# A nanobody interface with a *Burkholderia* DUF1488 domain-containing protein

Target sequence: MARSSSKKPPARPAPKYVDGVVFTLAMRTGDVEVIGIPFEHRGRTRAVHAVVGLDDVQCYAVSDVLLGMHVPKSEASTIEASRAAAIATLDNITDESWADAFESARAATAQ

Starting nanobody (VHH) sequence: EVQLVESGGGLVQAGGSLRLFCAASGFPISRYVMAWLRQAPGKRREWVATITKGGTTWYADSVKDRFTISRDNAKNTVSLQMNSLKPEDTAIYFCARLSYSEESGFTAIISYWGQGTQVTVSS

The predicted pose of the binder on its target:
Amino acid sequence: MARSSSKKPPARPAPKYVDGVVFTLAMRTGDVEVIGIPFEHRGRTRAVHAVVGLDDVQCYAVSDVLLGMHVPKSEASTIEASRAAAIATLDNITDESWADAFESARAATAQ
Amino acid sequence: EVQLVESGGGLVQAGGSLRLFCAASGFPISRYVMAWLRQAPGKRREWVATITKGGTTWYADSVKDRFTISRDNAKNTVSLQMNSLKPEDTAIYFCARLSYSEESGFTAIISYWGQGTQVTVSS
């Protein structure tokens, strides 16, 4: 004797909630708008974002949200590793050295 | 030619609802992660919601439990249902196509967006 049972559709995934920030990367090849995961470090908002390139996302990096400037040596294969690498870079650099990197990046985009 | 055309904006009283639509042409939305952004006067563009190719949704905390993003791949449209609207939701709303999105995350490059549709919420 077969019992009729109602079919349940598969449960829909629950919606996810995050803090995301939209900002502009100042790249040599031109400005690119991105969505990233923000964090505060040394009084500035930074964000982890996908590396701009081919369609296959394999890498993340960190940039300063206000300036759109890439934090050197921040590339990593996970969001957490990229953030950690960026903090390590920023903790080993003086405010004067950061200003020099900003001026070099600005001069390169001003062509 | 890739085009995204937003519609459904207008003037609504606080507590009201609106449904925005985004018509995509020049590409099948089924192959892309899609999003809504917004920009209020004098403010930075703000991320609102994302829907992945598989239908997973992500929302900004500011719209939690009030907004619902959905997609209709057959009609090549994305929608945003906005309920319990507040004056701070007043903005131009943009539909966007994202690149470099992982299915499990929402970090992305915003590759295209439309001209936007104005939403004004009166107190």

The target was a DUF1488 domain-containing protein from *Burkholderia*, possibly a single domain of it. In the starting model, the site had two main parts. Target residues Pro15 to Val18 ran alongside the nanobody's CDR2, sharing backbone hydrogen bonds with binder Thr57 and Tyr59. A largely hydrophobic target strand, around Glu33 to Ile37, paired with CDR3. From the binder's framework, Trp47 covered target Val18, Gly20 and Ile35, and Arg45 formed a salt bridge with target Glu33.

All structures and outcomes described here were model predictions, and none was tested by experiment. Each design was made from, and compared with, the best one so far, called the parent. Residues were numbered sequentially along each chain rather than by an antibody scheme.

## CDR3 and the rim of the site

The first design, p.Leu98Gly/p.Ile109Leu, left predicted affinity about unchanged. Glycine gave up the contact between binder Leu98 and target Ile35, while leucine at 109 kept target Val52 and exchanged Val34 for Val32. The exchange of one aliphatic contact for another appeared tolerable, although the swaps could have offset each other. The starting sequence remained the parent.

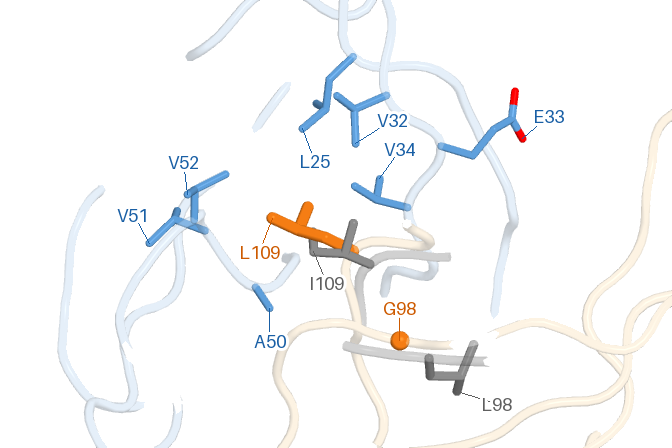
The p.Leu98Gly/p.Ile109Leu swaps, with old side chains in gray, new ones in orange and target residues, including Val32, Val34 and Val52, in blue. Only one of the repeated predictions is pictured each time, with dashes for its possible hydrogen bonds; only those that persist from model to model count as bonds in the text.

With p.Thr56His/p.Glu102Ile, the nanobody was about as likely to bind as before, by the model, and neither swap was kept. Binder residue 56 moved from target Lys16 to Pro13. Isoleucine at 102 lost the glutamate's hydrogen bond to target Tyr60 but lay against both Tyr60 and Gln58, perhaps an even trade of polar for nonpolar contact.

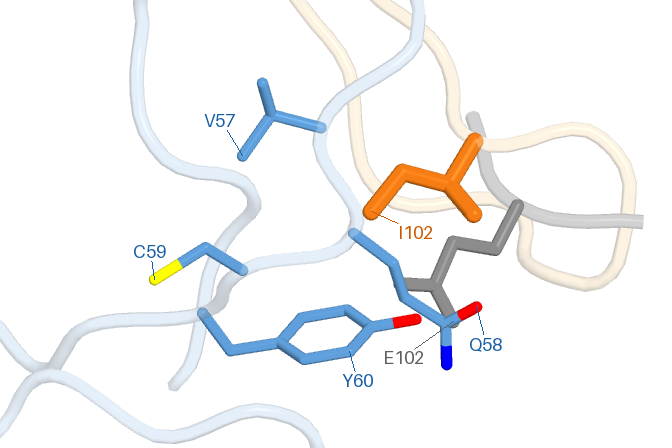
The p.Glu102Ile swap beside target Val57 to Tyr60.

The swap p.Ser104His was predicted to improve binding and gave a new parent. Serine had no stable partner, whereas histidine rested on target Met27 and Val32, suggesting that its ring reached a hydrophobic patch beyond serine's range. The pose also shifted. Binder Asp61, Tyr100 and Glu103 gained contacts with target Val18, Val52 and Thr29, respectively, while binder Phe106 left target Val18 and Ile35, and binder Asp65 lost its hydrogen bond to target Tyr17.

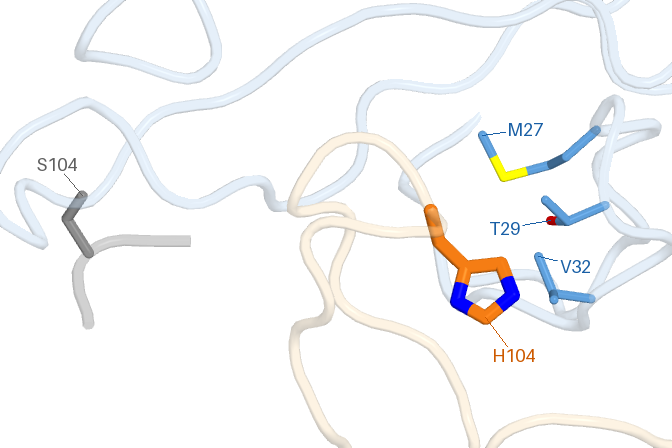
The p.Ser104His swap with target Met27, Thr29 and Val32, the old binder superimposed on the new pose.

Predicted affinity fell with p.Gly55Asp/p.Ile110Met. Neither residue at binder position 55 engaged the target steadily. Methionine at 110 preserved the contacts with target Glu33 and Ile35 and added Val22, but the backbone hydrogen bond between binder Ala108 and target Ala50 disappeared. Either methionine's flexibility or the loss of glycine's backbone freedom could have been responsible.

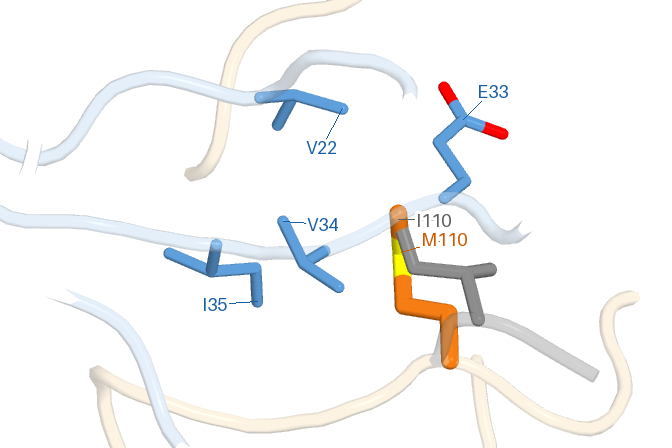
The p.Ile110Met swap among target Val22, Glu33, Val34 and Ile35.

## CDR2 and the adjoining framework

The design carrying p.Thr50Leu was expected to reduce affinity. Threonine had only grazed target Ile35, and leucine reached target Leu54 instead. Binder Arg45 lost its salt bridge, however, and binder Asp61 slipped from target Val18 toward the like-charged Asp19. The larger side chain seemed to gain its contact at the framework's expense.

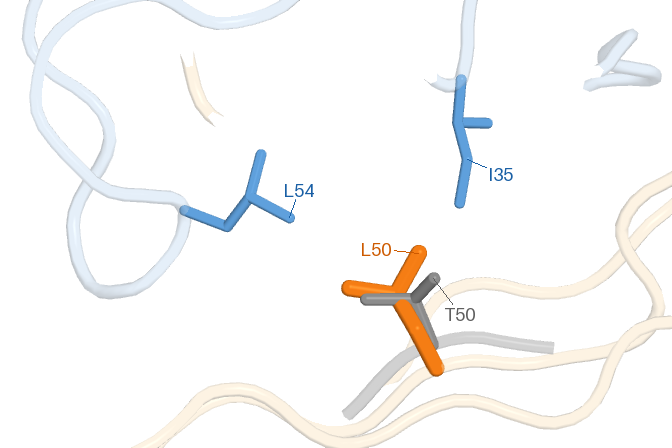
The p.Thr50Leu swap with target Ile35 and Leu54.

The swap p.Trp58Thr was predicted to impair binding severely. In the parent, the tryptophan spanned target Lys16, Val18 and Ile79, a surface that a small threonine probably could not cover. The variant yielded no reliable binding arrangement, so its contacts could not be assigned.

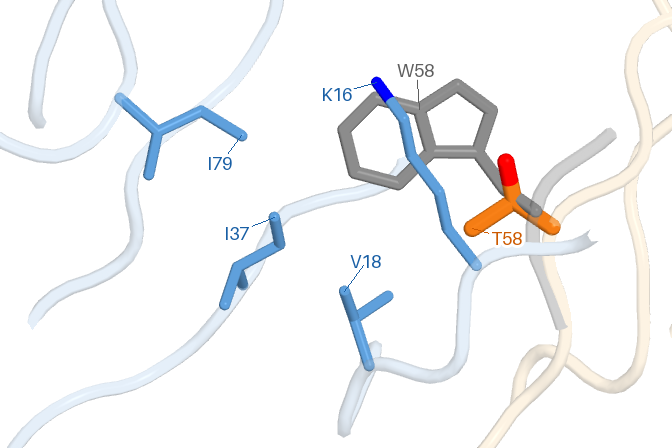
The p.Trp58Thr swap with target Lys16, Val18, Ile37 and Ile79.

By the model, p.Ala35Gly/p.Thr50Val made the nanobody far less likely to bind. Both original binder residues had lightly brushed target Ile35; valine still did, and glycine did not. Elsewhere, binder Leu37 met target Val22, and binder Asp61 again approached target Asp19. These modest changes did not explain so large an effect, which may have reflected disturbed packing within the nanobody.

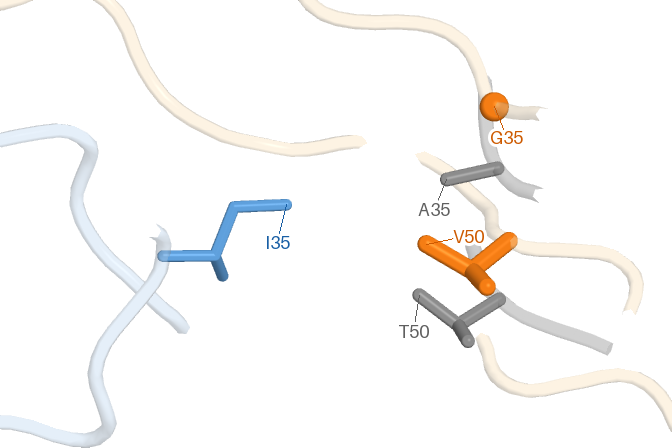
The p.Ala35Gly/p.Thr50Val swaps near target Ile35.

Predicted affinity dropped sharply with p.Trp58Tyr. Tyrosine retained target Lys16 but not Val18 or Ile79, and binder Asp61 also stopped packing against Val18. New contacts from binder Asp65 and Tyr100 to target Tyr17 and Leu54, respectively, did not compensate. An aromatic ring alone therefore seemed insufficient where the broader indole had bridged the target's strand and helix.

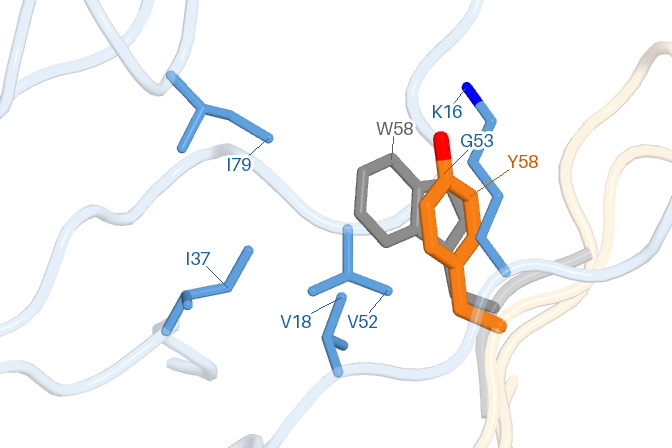
The p.Trp58Tyr swap with target residues including Lys16, Val18 and Ile79.

The pair p.Thr50Phe/p.Thr57Val was expected to hurt. Valine at 57 kept the backbone bond to target Lys16 and added contact with Pro15. Phenylalanine at 50 reached target Leu54, as leucine had, and again the binder lost its Arg45 salt bridge and the hold of Asp61 on target Val18, although its framework gained target Val21 and Val22. The repetition suggested bulk at position 50 as the cause, without isolating it.

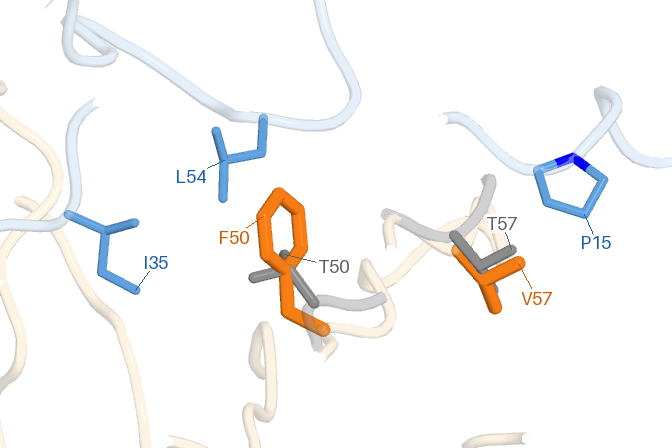
The p.Thr50Phe/p.Thr57Val swaps with target Pro15, Ile35 and Leu54.

Combining p.Trp58Tyr/p.His104Asp was predicted to impair binding. Tyrosine again held only target Lys16, and aspartate abandoned target Met27 and Val32, as might be expected of a short, charged group beside nonpolar side chains. The pose shifted, separating binder Asp61 from target Val18 and binder Tyr100 from target Val52. The contacts did not show why the penalty was smaller than for p.Trp58Tyr alone.

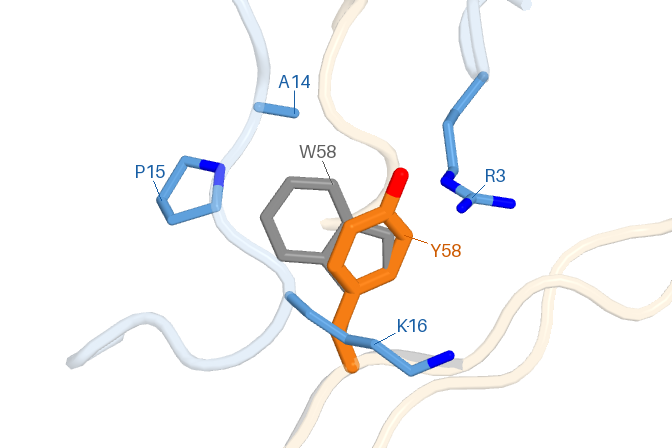
The p.Trp58Tyr swap with target Arg3, Ala14, Pro15 and Lys16, the old binder superimposed on the new pose.

## CDR3 along the target's strands

Still on the His104 parent, p.Ala108Phe lowered predicted affinity. Both residues lay against target Ala50 and bonded to its backbone, and the only gain was between binder His104 and target Thr29. The ring found no additional partner and may have crowded the paired backbones, though the contacts gave no clear explanation.

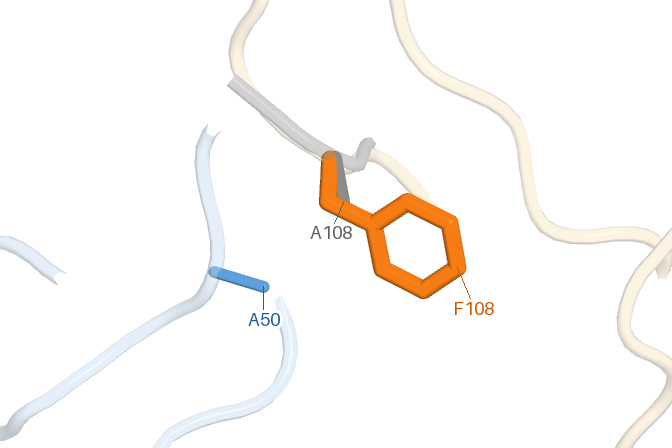
The p.Ala108Phe swap beside target Ala50.

Removing a hydroxyl through p.Tyr100Phe was expected to reduce affinity. Phenylalanine stayed on target Val52 and added Val51, so lost packing was an unlikely cause. The hydroxyl may have served a polar role, an inference supported by the hydrogen bond between binder Tyr100 and target Asp56 in related models.

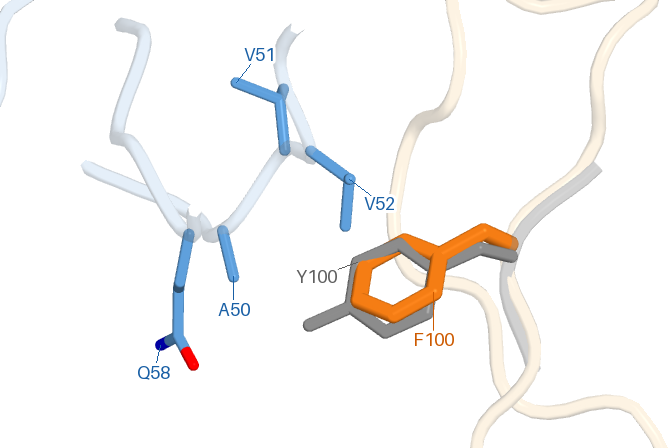
The p.Tyr100Phe swap with target Ala50, Val51, Val52 and Gln58.

The p.His104Met/p.Thr107Asp design was much less likely to bind, by the model, and could not be placed on the target with confidence. It removed the histidine from target Met27 and Val32 and put a charge where threonine had skimmed target Leu25, Val34 and His49 to Val51. Burying a carboxylate in such mostly nonpolar surroundings would be costly, but the two swaps were not separated.

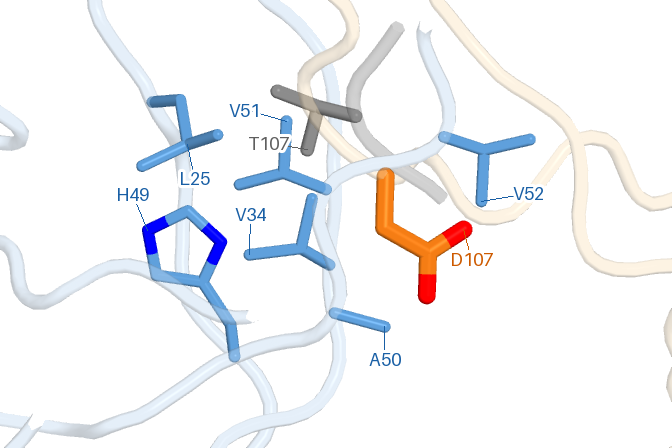
The p.Thr107Asp swap among target Leu25, Val34 and His49 to Val52.

The single swap p.Ile110Asn was expected to hurt. Isoleucine had packed against target Glu33 and Ile35 and bonded to the Glu33 backbone, whereas asparagine made no lasting contact. The pose shifted, returning binder Phe106 to target Val18 and Ile35 and detaching binder Tyr100 and Glu103 from target Val52 and Thr29. A hydrophobic side chain at 110 apparently helped hold the backbone pairing in place.

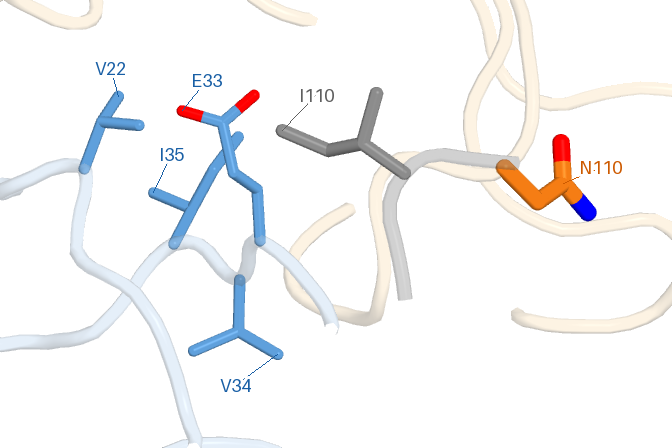
The p.Ile110Asn swap with target Val22 and Glu33 to Ile35.

## Across the CDR2 and CDR3 surfaces

Predicted affinity rose with p.Thr57Leu/p.Ile109Phe, and both swaps joined His104 in the parent. Leucine preserved the backbone bond to target Lys16 and added packing on Pro15, whose nonpolar ring suits an aliphatic neighbour. Phenylalanine kept target Val32 but released Val34, and binder Thr107 settled against target Leu25. Neither swap could be credited alone, particularly as valine at 57 had also reached Pro15 in a design that fared worse.

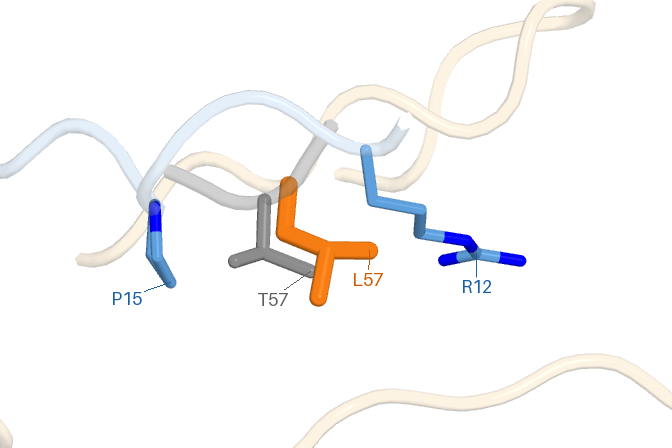
The p.Thr57Leu swap near target Arg12 and Pro15.

Against this parent, p.Thr50Asn/p.Ile110Ala was predicted to impair binding greatly. Asparagine lost threonine's faint contact with target Ile35. Alanine merely grazed target Glu33, without the backbone bond or the packing on Ile35. As the pose shifted, binder Trp58 left target Ile79, and binder Tyr100 left target Val52 and Asp56. This fitted a need for hydrophobic bulk at 110, although position 50 may have contributed.

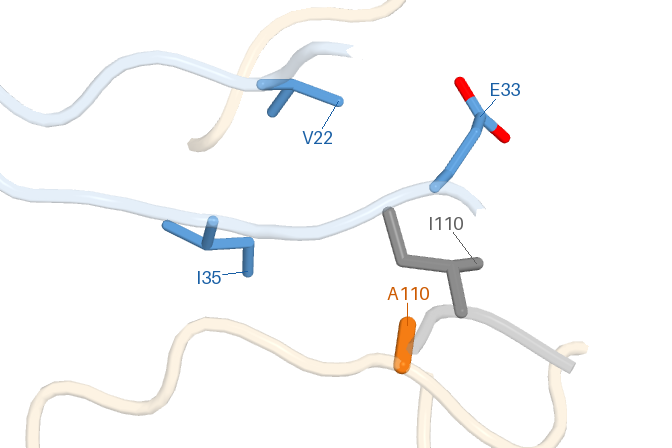
The p.Ile110Ala swap with target Val22, Glu33 and Ile35.

The swap p.Thr107Leu made binding less likely, by the model. Whereas threonine had rested on target Leu25, leucine contacted target Gly36, Ile37, Tyr60 and Ile79 in an altered pose. Binder Trp58, Asp61 and Tyr100 lost their packing on target Ile79, Val18 and Val52, respectively. Richer contact at one position apparently did not repay the displacement of the others.

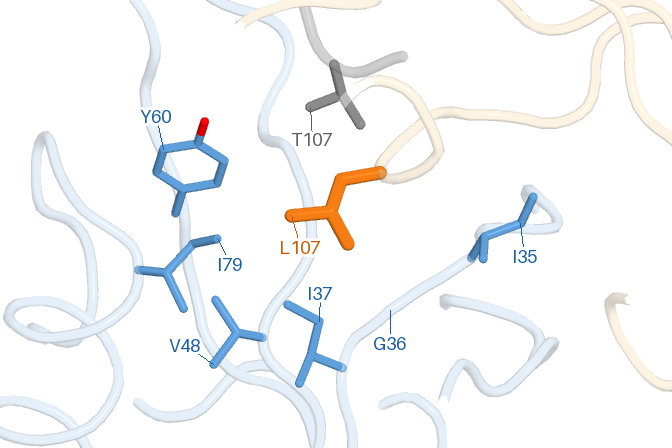
The p.Thr107Leu swap with target residues including Gly36, Ile37, Tyr60 and Ile79, the old binder superimposed on the new pose.

The pair p.Phe106Tyr/p.Ile110Leu was expected to enhance affinity and was retained. Tyrosine kept phenylalanine's packing and backbone bond with target Val52. Leucine maintained the interactions with target Glu33 and Ile35 and added Val22. Binder Tyr112 gained a hydrogen bond to target Glu33, while binder His104 and Thr107 released target Val32 and Leu25. Because methionine had also reached Val22, that contact alone was no guarantee of improvement; leucine's shape, the new hydrogen bond or the hydroxyl at 106 could each have mattered.

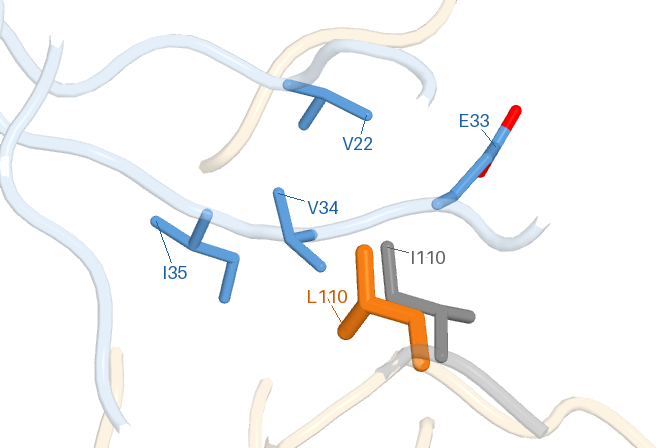
The p.Ile110Leu swap among target Val22, Glu33, Val34 and Ile35.

## The interface as a whole

The best design of the series carried p.Thr57Leu/p.Ser104His/p.Phe106Tyr/p.Ile109Phe/p.Ile110Leu. Its predicted binding was far better than that of the starting nanobody, and its interface was modelled with confidence.

Final sequence: EVQLVESGGGLVQAGGSLRLFCAASGFPISRYVMAWLRQAPGKRREWVATITKGGTLWYADSVKDRFTISRDNAKNTVSLQMNSLKPEDTAIYFCARLSYSEEHGYTAFLSYWGQGTQVTVSS

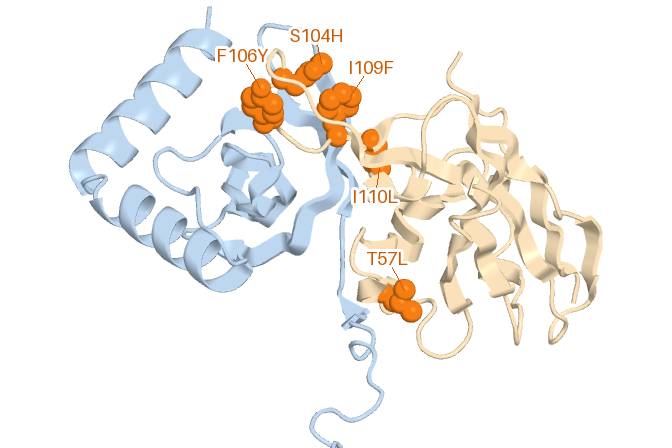
The whole final complex, with the target in pale blue, the binder in pale orange and the side chains that differ from the start as orange spheres.

The predictions favored a binder that paired its backbone with three target strands and covered the adjacent hydrophobic side chains. Binder Leu57, Tyr59 and Asp61 followed target Lys16 to Val18, with tryptophan at 58 bridging to target Ile79. Binder Tyr106 and a small residue at 108 paired with target Val52 and Ala50, and a branched hydrophobic residue at 110 paired with target Glu33.

Around these anchors, single swaps supported histidine at binder position 104, against target Met27, and tyrosine at 100, beside target Val52 and Asp56. The binder's Leu57, Tyr106, Phe109 and Leu110 were favored only as members of pairs. In its framework, Trp47 and the Arg45 salt bridge were preserved.

The models disfavored a smaller residue at binder position 58, a polar or very short one at 110, and added bulk at 50, 107 or 108. Less certainly, they also disfavored a negative charge at 104 or 107. Threonine remained the preferred residue at both 50 and 107, where larger side chains made new contacts but displaced established ones.